Q: The target is a putative pre-16S rRNA nuclease, possibly one domain of it: MARIISIDYGKRRTGIAVTDPLQIIANGLATVSTSQLYRFLVDYMSKEQVERIVIGKPMQPNGKPSENLARVQQFVAQWKKTHPDVPIDYVDERFTSVLAHRAMIDGGLHKKARQDKALVDEISATIILQSYMEGRRNSR

The starting design is an 82-residue minibinder: GARERRIRQLKAEIAELTRRIAALNVYIESLRRQIKRVQEEGGEGAAERLRQLLNALVNAMTAVVEKEKRRGELKRELAALQ

Modelled complex:
């Protein structure tokens, strides 16, 4: 098996998580400037085998597209064009931020750490990835 | 028949999910205690240890949420067969 990458795509910052090669554990990997996302992924994949990417689909709670959807769709289209052998799939991300904040509070993190936007982005990407893995196990 | 086999399968899956959720909640409490201890002791390497513990907490909490959702789906299916 090869790793799975998850992406919490933001206007300015993007959170990234990755599995081990056996796809057992989701780990936060990095938060990068969104403008550097494509290069980061290409560099990572030159060193590590990646089976697929999953990316949060930014929708508002009311079901309408969020402002960021077009940016995500453009990135996905570019990826499919240049890396057709590594599929990229959307996943629901509407509530990952809430769970991320709950995890930090439950973990006893101080207010300053909870305000670390890069940490929040990595945790959100980890939640996206773990949810994907859990859902796949239930569907078998 | 097939209905009876499905009922037995659903009951078994629900019981297994219940056991795994309980085990995960015990593990989550252990992680919370470990995080508190590392924060109180501090020292060199504390930041990296906290990052690892938080990652584990996130994975476990997400697994509980997803398993609770699945268990609810199975309970609804079981109720429809009875």
């Amino acid at each position: 098996m090869a790793r799975i990458i998850s992406i919490d795509y933001g206007k300015r910052r993007t959170g990234i998580a990755v599995t081990d090669p056996l796809q057992i554990i989701a780990n936060g990997l990095a938060t990068v400037s969104t403008s550097q996302l494509y290069r980061f992924l290409v560099d990572y994949m030159s060193k590590e085998q990646v089976e697929r990417i999953v990316i949060g689909k930014p929708m508002q709670p009311n079901g309408k597209p969020s402002e960021n959807l077009a940016r995500v769709q453009q990135f996905v289209a570019q990826w499919k064009k240049t890396h057709p052998d590594v599929p990229i799939d959307y996943v629901d991300e509407r509530f990952t931020s809430v769970l991320a904040h709950r995890a930090m509070i439950d973990g006893g993190l101080h207010k300053k750490a909870r305000q670390d936007k890069a940490l929040v982005d990595e945790i959100s990407a980890t939640i996206i990835l773990q949810s994907y893995m859990e859902g796949r196990r239930n569907s078998r | 028949g097939a209905r009876e086999r499905r009922i037995r399968q659903l009951k078994a899956e629900i019981a297994e999910l219940t056991r795994r959720i309980a085990a995960l909640n015990v593990y989550i409490e252990s992680l919370r205690r470990q995080i508190k201890r590392v924060q109180e002791e501090g020292g060199e390497g504390a930041a990296e240890r906290l990052r690892q513990l938080l990652n584990a907490l996130v994975n476990a909490m997400t697994a509980v949420v997803e398993k609770e959702k699945r268990r609810g789906e199975l309970k609804r299916e079981l109720a429809a067969l009875q």

How does it sit on the target?

A: Its second helix makes most of the contacts. Binder L54, V58 and M61 lie against a largely hydrophobic surface that includes target A103, L109, L119, I123 and I127, flanked by salt bridges to target E122 and E134. The first helix reaches target D106 through G108. All structures and mutation effects here come from computational predictions, not measurements.

Q: Binder Q39 hydrogen-bonds to the backbone of target G108. Does Q39Y affect binding?

A: It seems to: predicted binding weakens greatly, and no reliable pose emerges. A rigid ring may be unable to reproduce glutamine's bond to this loop.

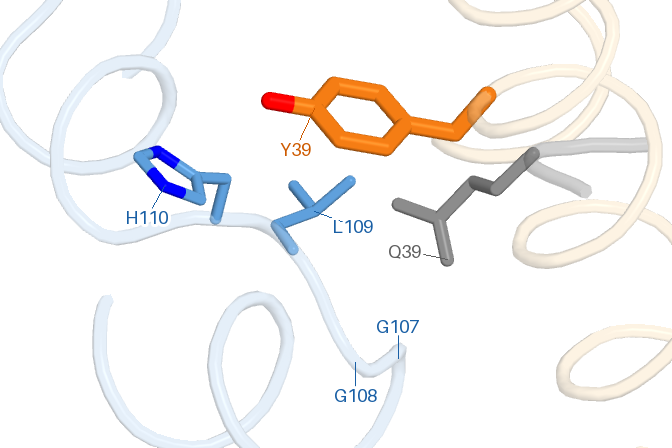
Q39Y beside target G107 through H110, with the old side chain gray, the new one orange and the target blue. Only one of the repeated predictions is pictured each time, with dashes for its possible hydrogen bonds; a bond that most other predictions lack is treated as absent in the text.

Q: Binder K67 forms a salt bridge with target E134. Is K67R expected to enhance or reduce affinity?

A: It is expected to reduce it. The charge is preserved, so arginine's shape may matter, but the pose is too uncertain to tell.

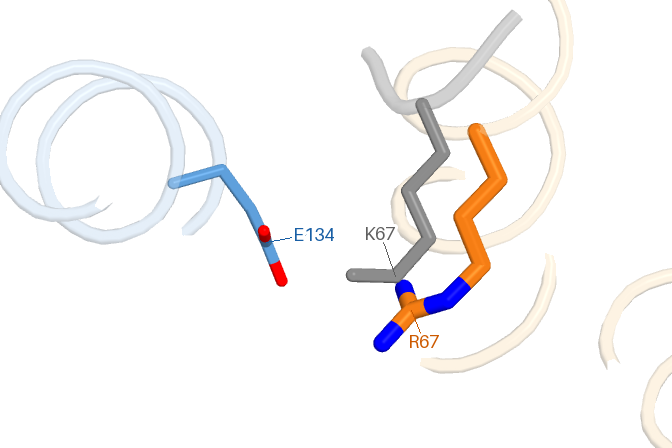
K67R beside target E134.

Q: How would Q39V+A63N change the interaction? Binder Q39 bonds to target G108, while binder A63 grazes target Q130 and E134.

A: It would weaken it sharply, according to the prediction, which leaves the binder's placement unsettled. Valine's side chain cannot hydrogen-bond, though either mutation could be responsible.

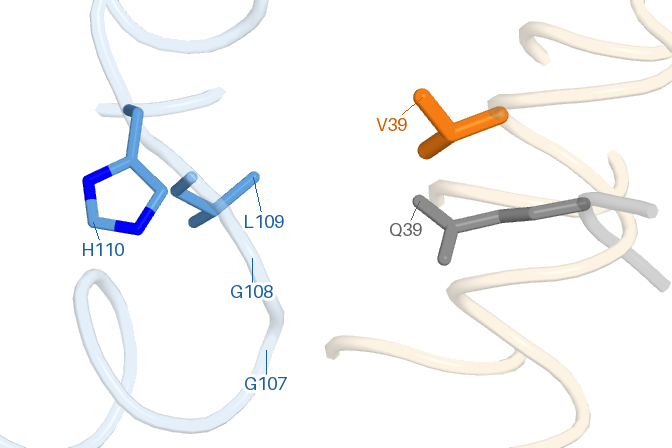
Q39V beside target G107 through H110.

Q: Binder L54 nestles against target L109, L119 and I123. Does L54R lose or gain affinity?

A: It loses much of its predicted affinity and has no dependable pose. This hydrophobic patch probably accommodates a charge poorly.

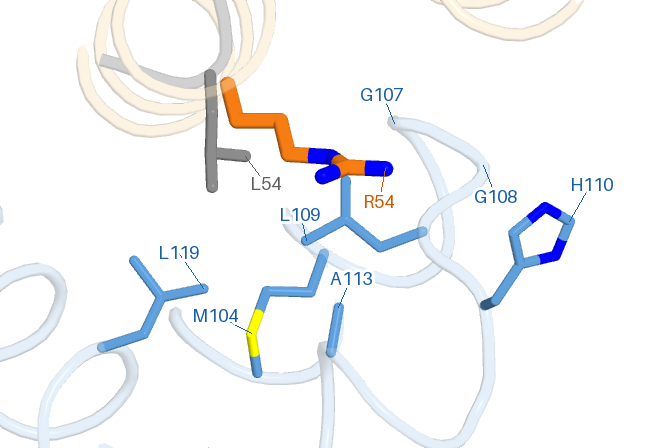
L54R, laid onto the earlier pose, near target M104, L109 and L119.

Q: Binder N59 bonds to the backbone of target A26 and touches target Q130. Tell me whether N59A affects binding.

A: It seems to: predicted binding improves greatly, and this becomes the parent sequence. A59 still touches target Q130. Binder I35 and Q39 now reach target L109, and Q39 bonds to the backbone of target H110. Binder N55 gives up its bonds to target A26 and N27, and binder R32 its salt bridge to target D106. The smaller residue may let both helices settle more favorably.

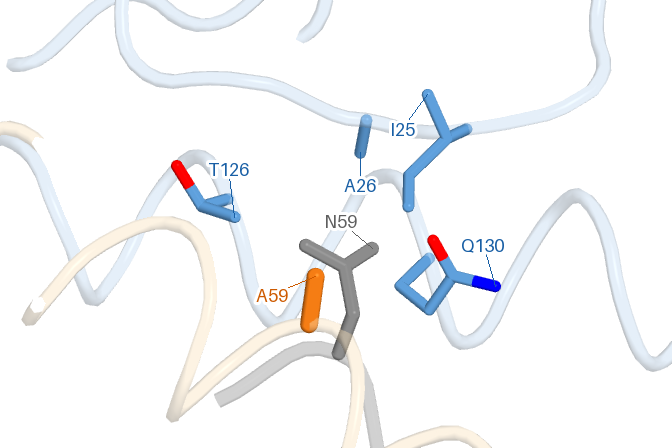
N59A near target A26, T126 and Q130.

Q: Binder N55 now bonds to target G28, E122 and T126. Is N55Y expected to enhance or reduce affinity?

A: It is expected to reduce it. Y55 lies against target N27, G28, E122 and I123 and bonds to E122, but the first helix loses contacts it had gained with target L109 and H110. Fitting the ring may shift the binder away from that loop.

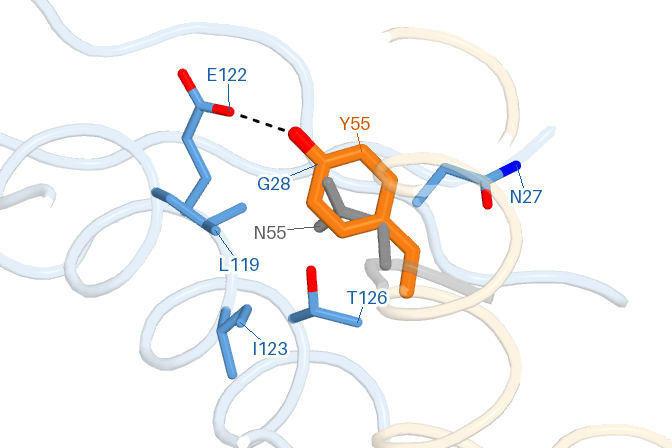
N55Y near target N27, G28, E122 and I123.

Q: Binder T62 touches target Q130 and S131, and binder R70 touches target N138. How would T62H+R70N change the interaction?

A: It would be expected to weaken it severely, with no clear pose. Histidine may crowd the target helix, but the two effects cannot be separated.

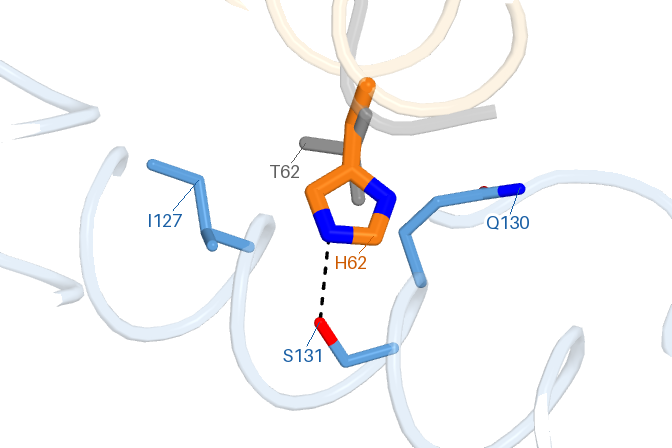
T62H near target I127, Q130 and S131.

Q: Binder L54 now contacts target M104, L109, L119 and I123. Does L54W lose or gain affinity relative to the parent sequence?

A: It loses predicted affinity. W54 retains only target L109, suggesting that the ring is too bulky to sit where leucine does.

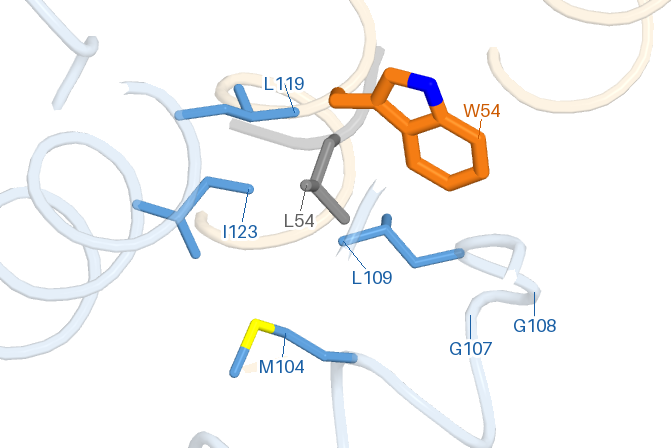
L54W near target M104, L109, L119 and I123.

Q: Binder L57 only brushes target A103 and G107. Does L57S affect binding?

A: It seems to: modelled binding weakens greatly. S57 makes no consistent target contact, but so small a loss hardly explains the result. Leucine may support the binder's helix or shield the interface from water.

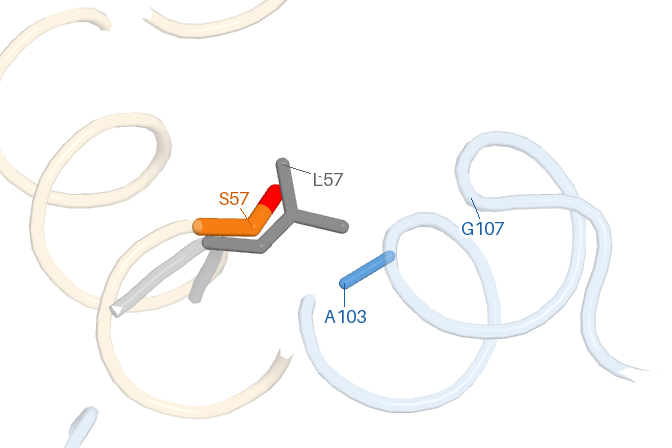
L57S near target A103 and G107.

Q: Is L54R+R70H expected to enhance or reduce affinity? It replaces the binder's leucine in the hydrophobic patch and its arginine against target N138.

A: It is expected to reduce it heavily, and the pose is unresolved. L54R is damaging alone in the starting design, so it probably suffices here.

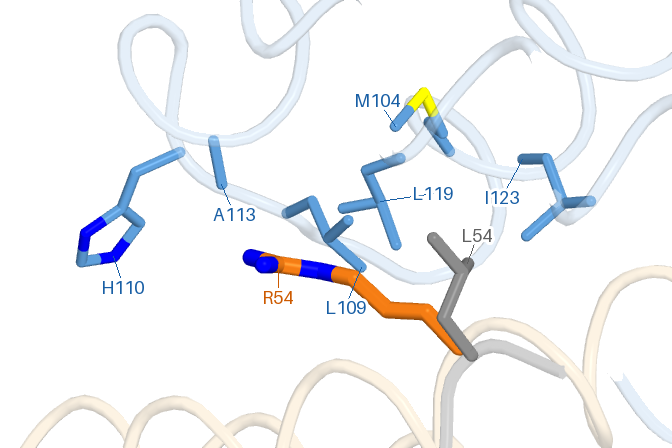
L54R, laid onto the earlier pose, near target L109, L119 and I123.

Q: Binder V58 rests on target I123, T126 and I127. How would V58S change the interaction?

A: It would weaken it greatly in the prediction, with no trustworthy pose. A hydroxyl is probably costly to bury beside two isoleucines.

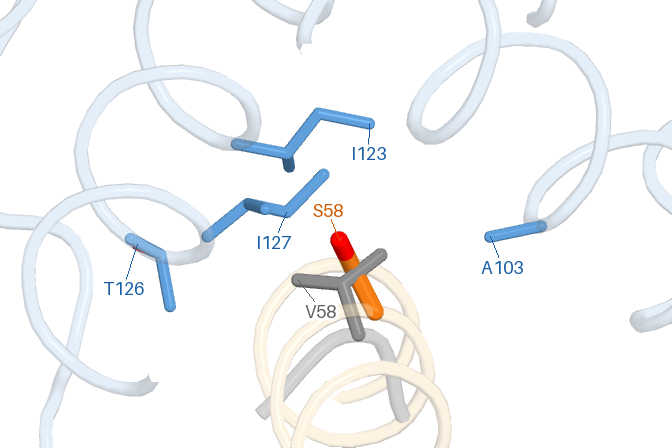
V58S, laid onto the earlier pose, near target I123, T126 and I127.

Q: Does L54S lose or gain affinity, given that leucine's contacts with target M104, L109, L119 and I123?

A: It is predicted to lose a great deal, and the binder's position is uncertain. Serine is likely too small and polar to cover the patch.

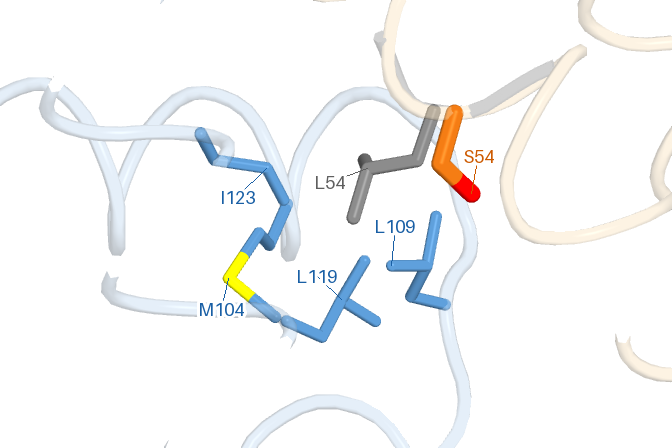
L54S near target M104, L109, L119 and I123.

Q: Tell me whether V58A+R70F affects binding. The binder's valine meets target I123, T126 and I127, and its arginine meets target N138.

A: It seems to: predicted binding improves, and both mutations join N59A in the parent sequence. A58 touches only target I127, and F70 lies against target N138. Binder R32 regains its salt bridge to target D106, which binder M61 also touches, while binder I35 loses target L109 and binder L54 loses target M104. Alanine may allow a closer approach, or phenylalanine may pack better, but neither is isolated.

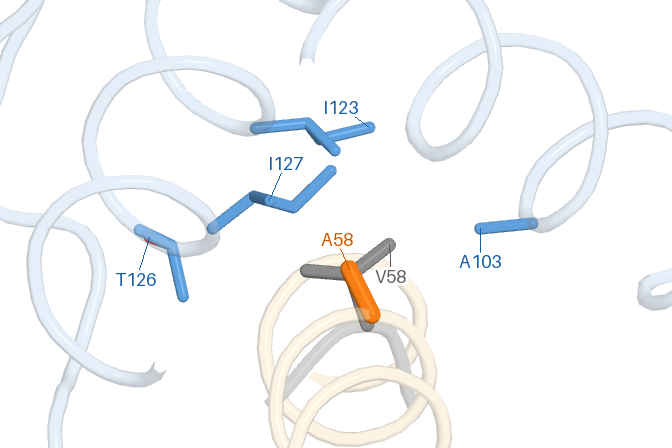
V58A near target A103, I123, T126 and I127.

Q: With binder A58 against target I127, is A58G expected to enhance or reduce affinity?

A: It is expected to do neither, so alanine stays. G58 just skims target A103 and I127. New packing of binder N55 against target T126, and of binder T62 against target I127, may compensate.

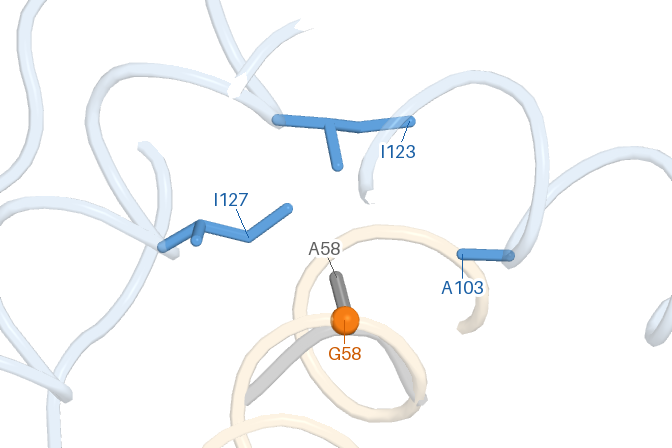
A58G near target A103, I123 and I127.

Q: In this parent sequence, binder N55 touches target G28 and bonds to target E122 and T126. How would N55Y change the interaction here?

A: It would strengthen the predicted interaction, and it is carried forward. Y55 lies against target N27, G28 and E122, keeping the E122 bond. Binder L54, M61 and T62 pick up target L119, L99 and I127 respectively, although M61 leaves target D106. This time binder Q39 stays on target L109. Only V58A+R70F separates the two backgrounds, so the smaller residue one helical turn away plausibly helps the ring fit.

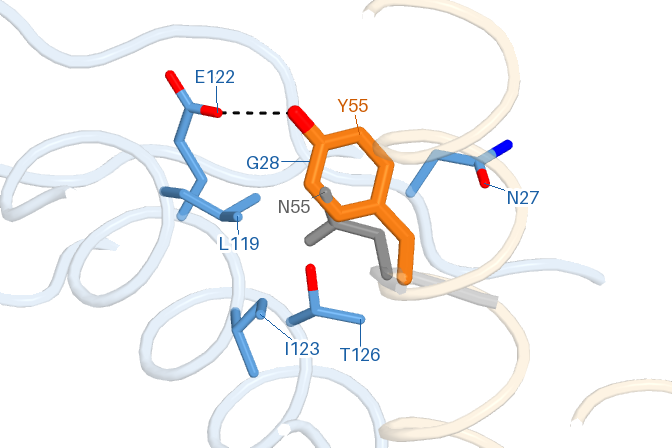
N55Y near target N27, G28, E122 and T126.

Q: Binder A63 lightly touches target Q130 and E134. Does A63I lose or gain affinity?

A: It loses predicted affinity by a wide margin. I63 presses against target Q130, and binder K67 is no longer near the like charge of target R137. Those contacts do not explain the loss, though a branched side chain may be awkward here.

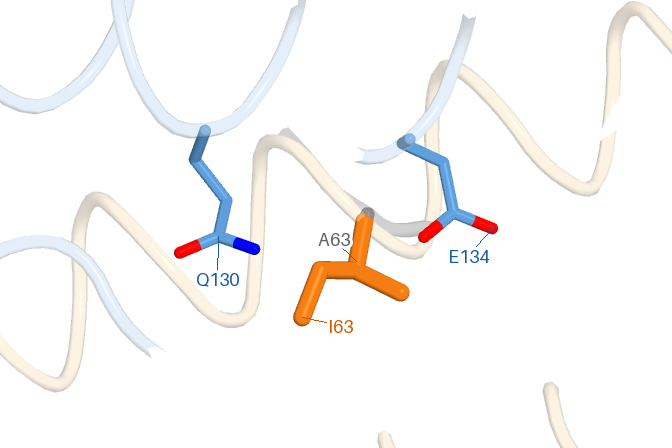
A63I near target Q130 and E134.

Q: Which design comes out best overall?

A: N55Y+V58A+N59A+R70F, with a confidently modelled interface and far better predicted binding than the start: GARERRIRQLKAEIAELTRRIAALNVYIESLRRQIKRVQEEGGEGAAERLRQLLYALAAAMTAVVEKEKFRGELKRELAALQ

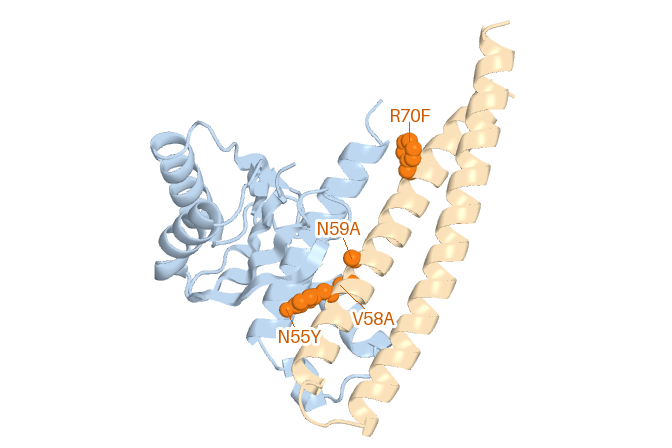
The final complex, with the target pale blue, the binder pale orange and side chains that differ from the start as orange spheres.

Q: What does this target want from a binder?

A: The predictions favor a helix with a nonpolar center. On the binder, that means leucine at 54 for the patch around target L109 and L119, leucine at 57, a small side chain without a polar group at 58, and alanine at 59 and 63. Tyrosine at 55 is favored only alongside A58 and F70.

Around that center, they favor keeping binder Q39 for the backbone of target G108 and binder K67 for target E134. Binder R32, R51, M61, T62 and E66 also carry contacts, though none is varied alone. The predictions argue against charge or a bulky ring at 54, serine at 54, 57 or 58, tyrosine at 39 and isoleucine at 63.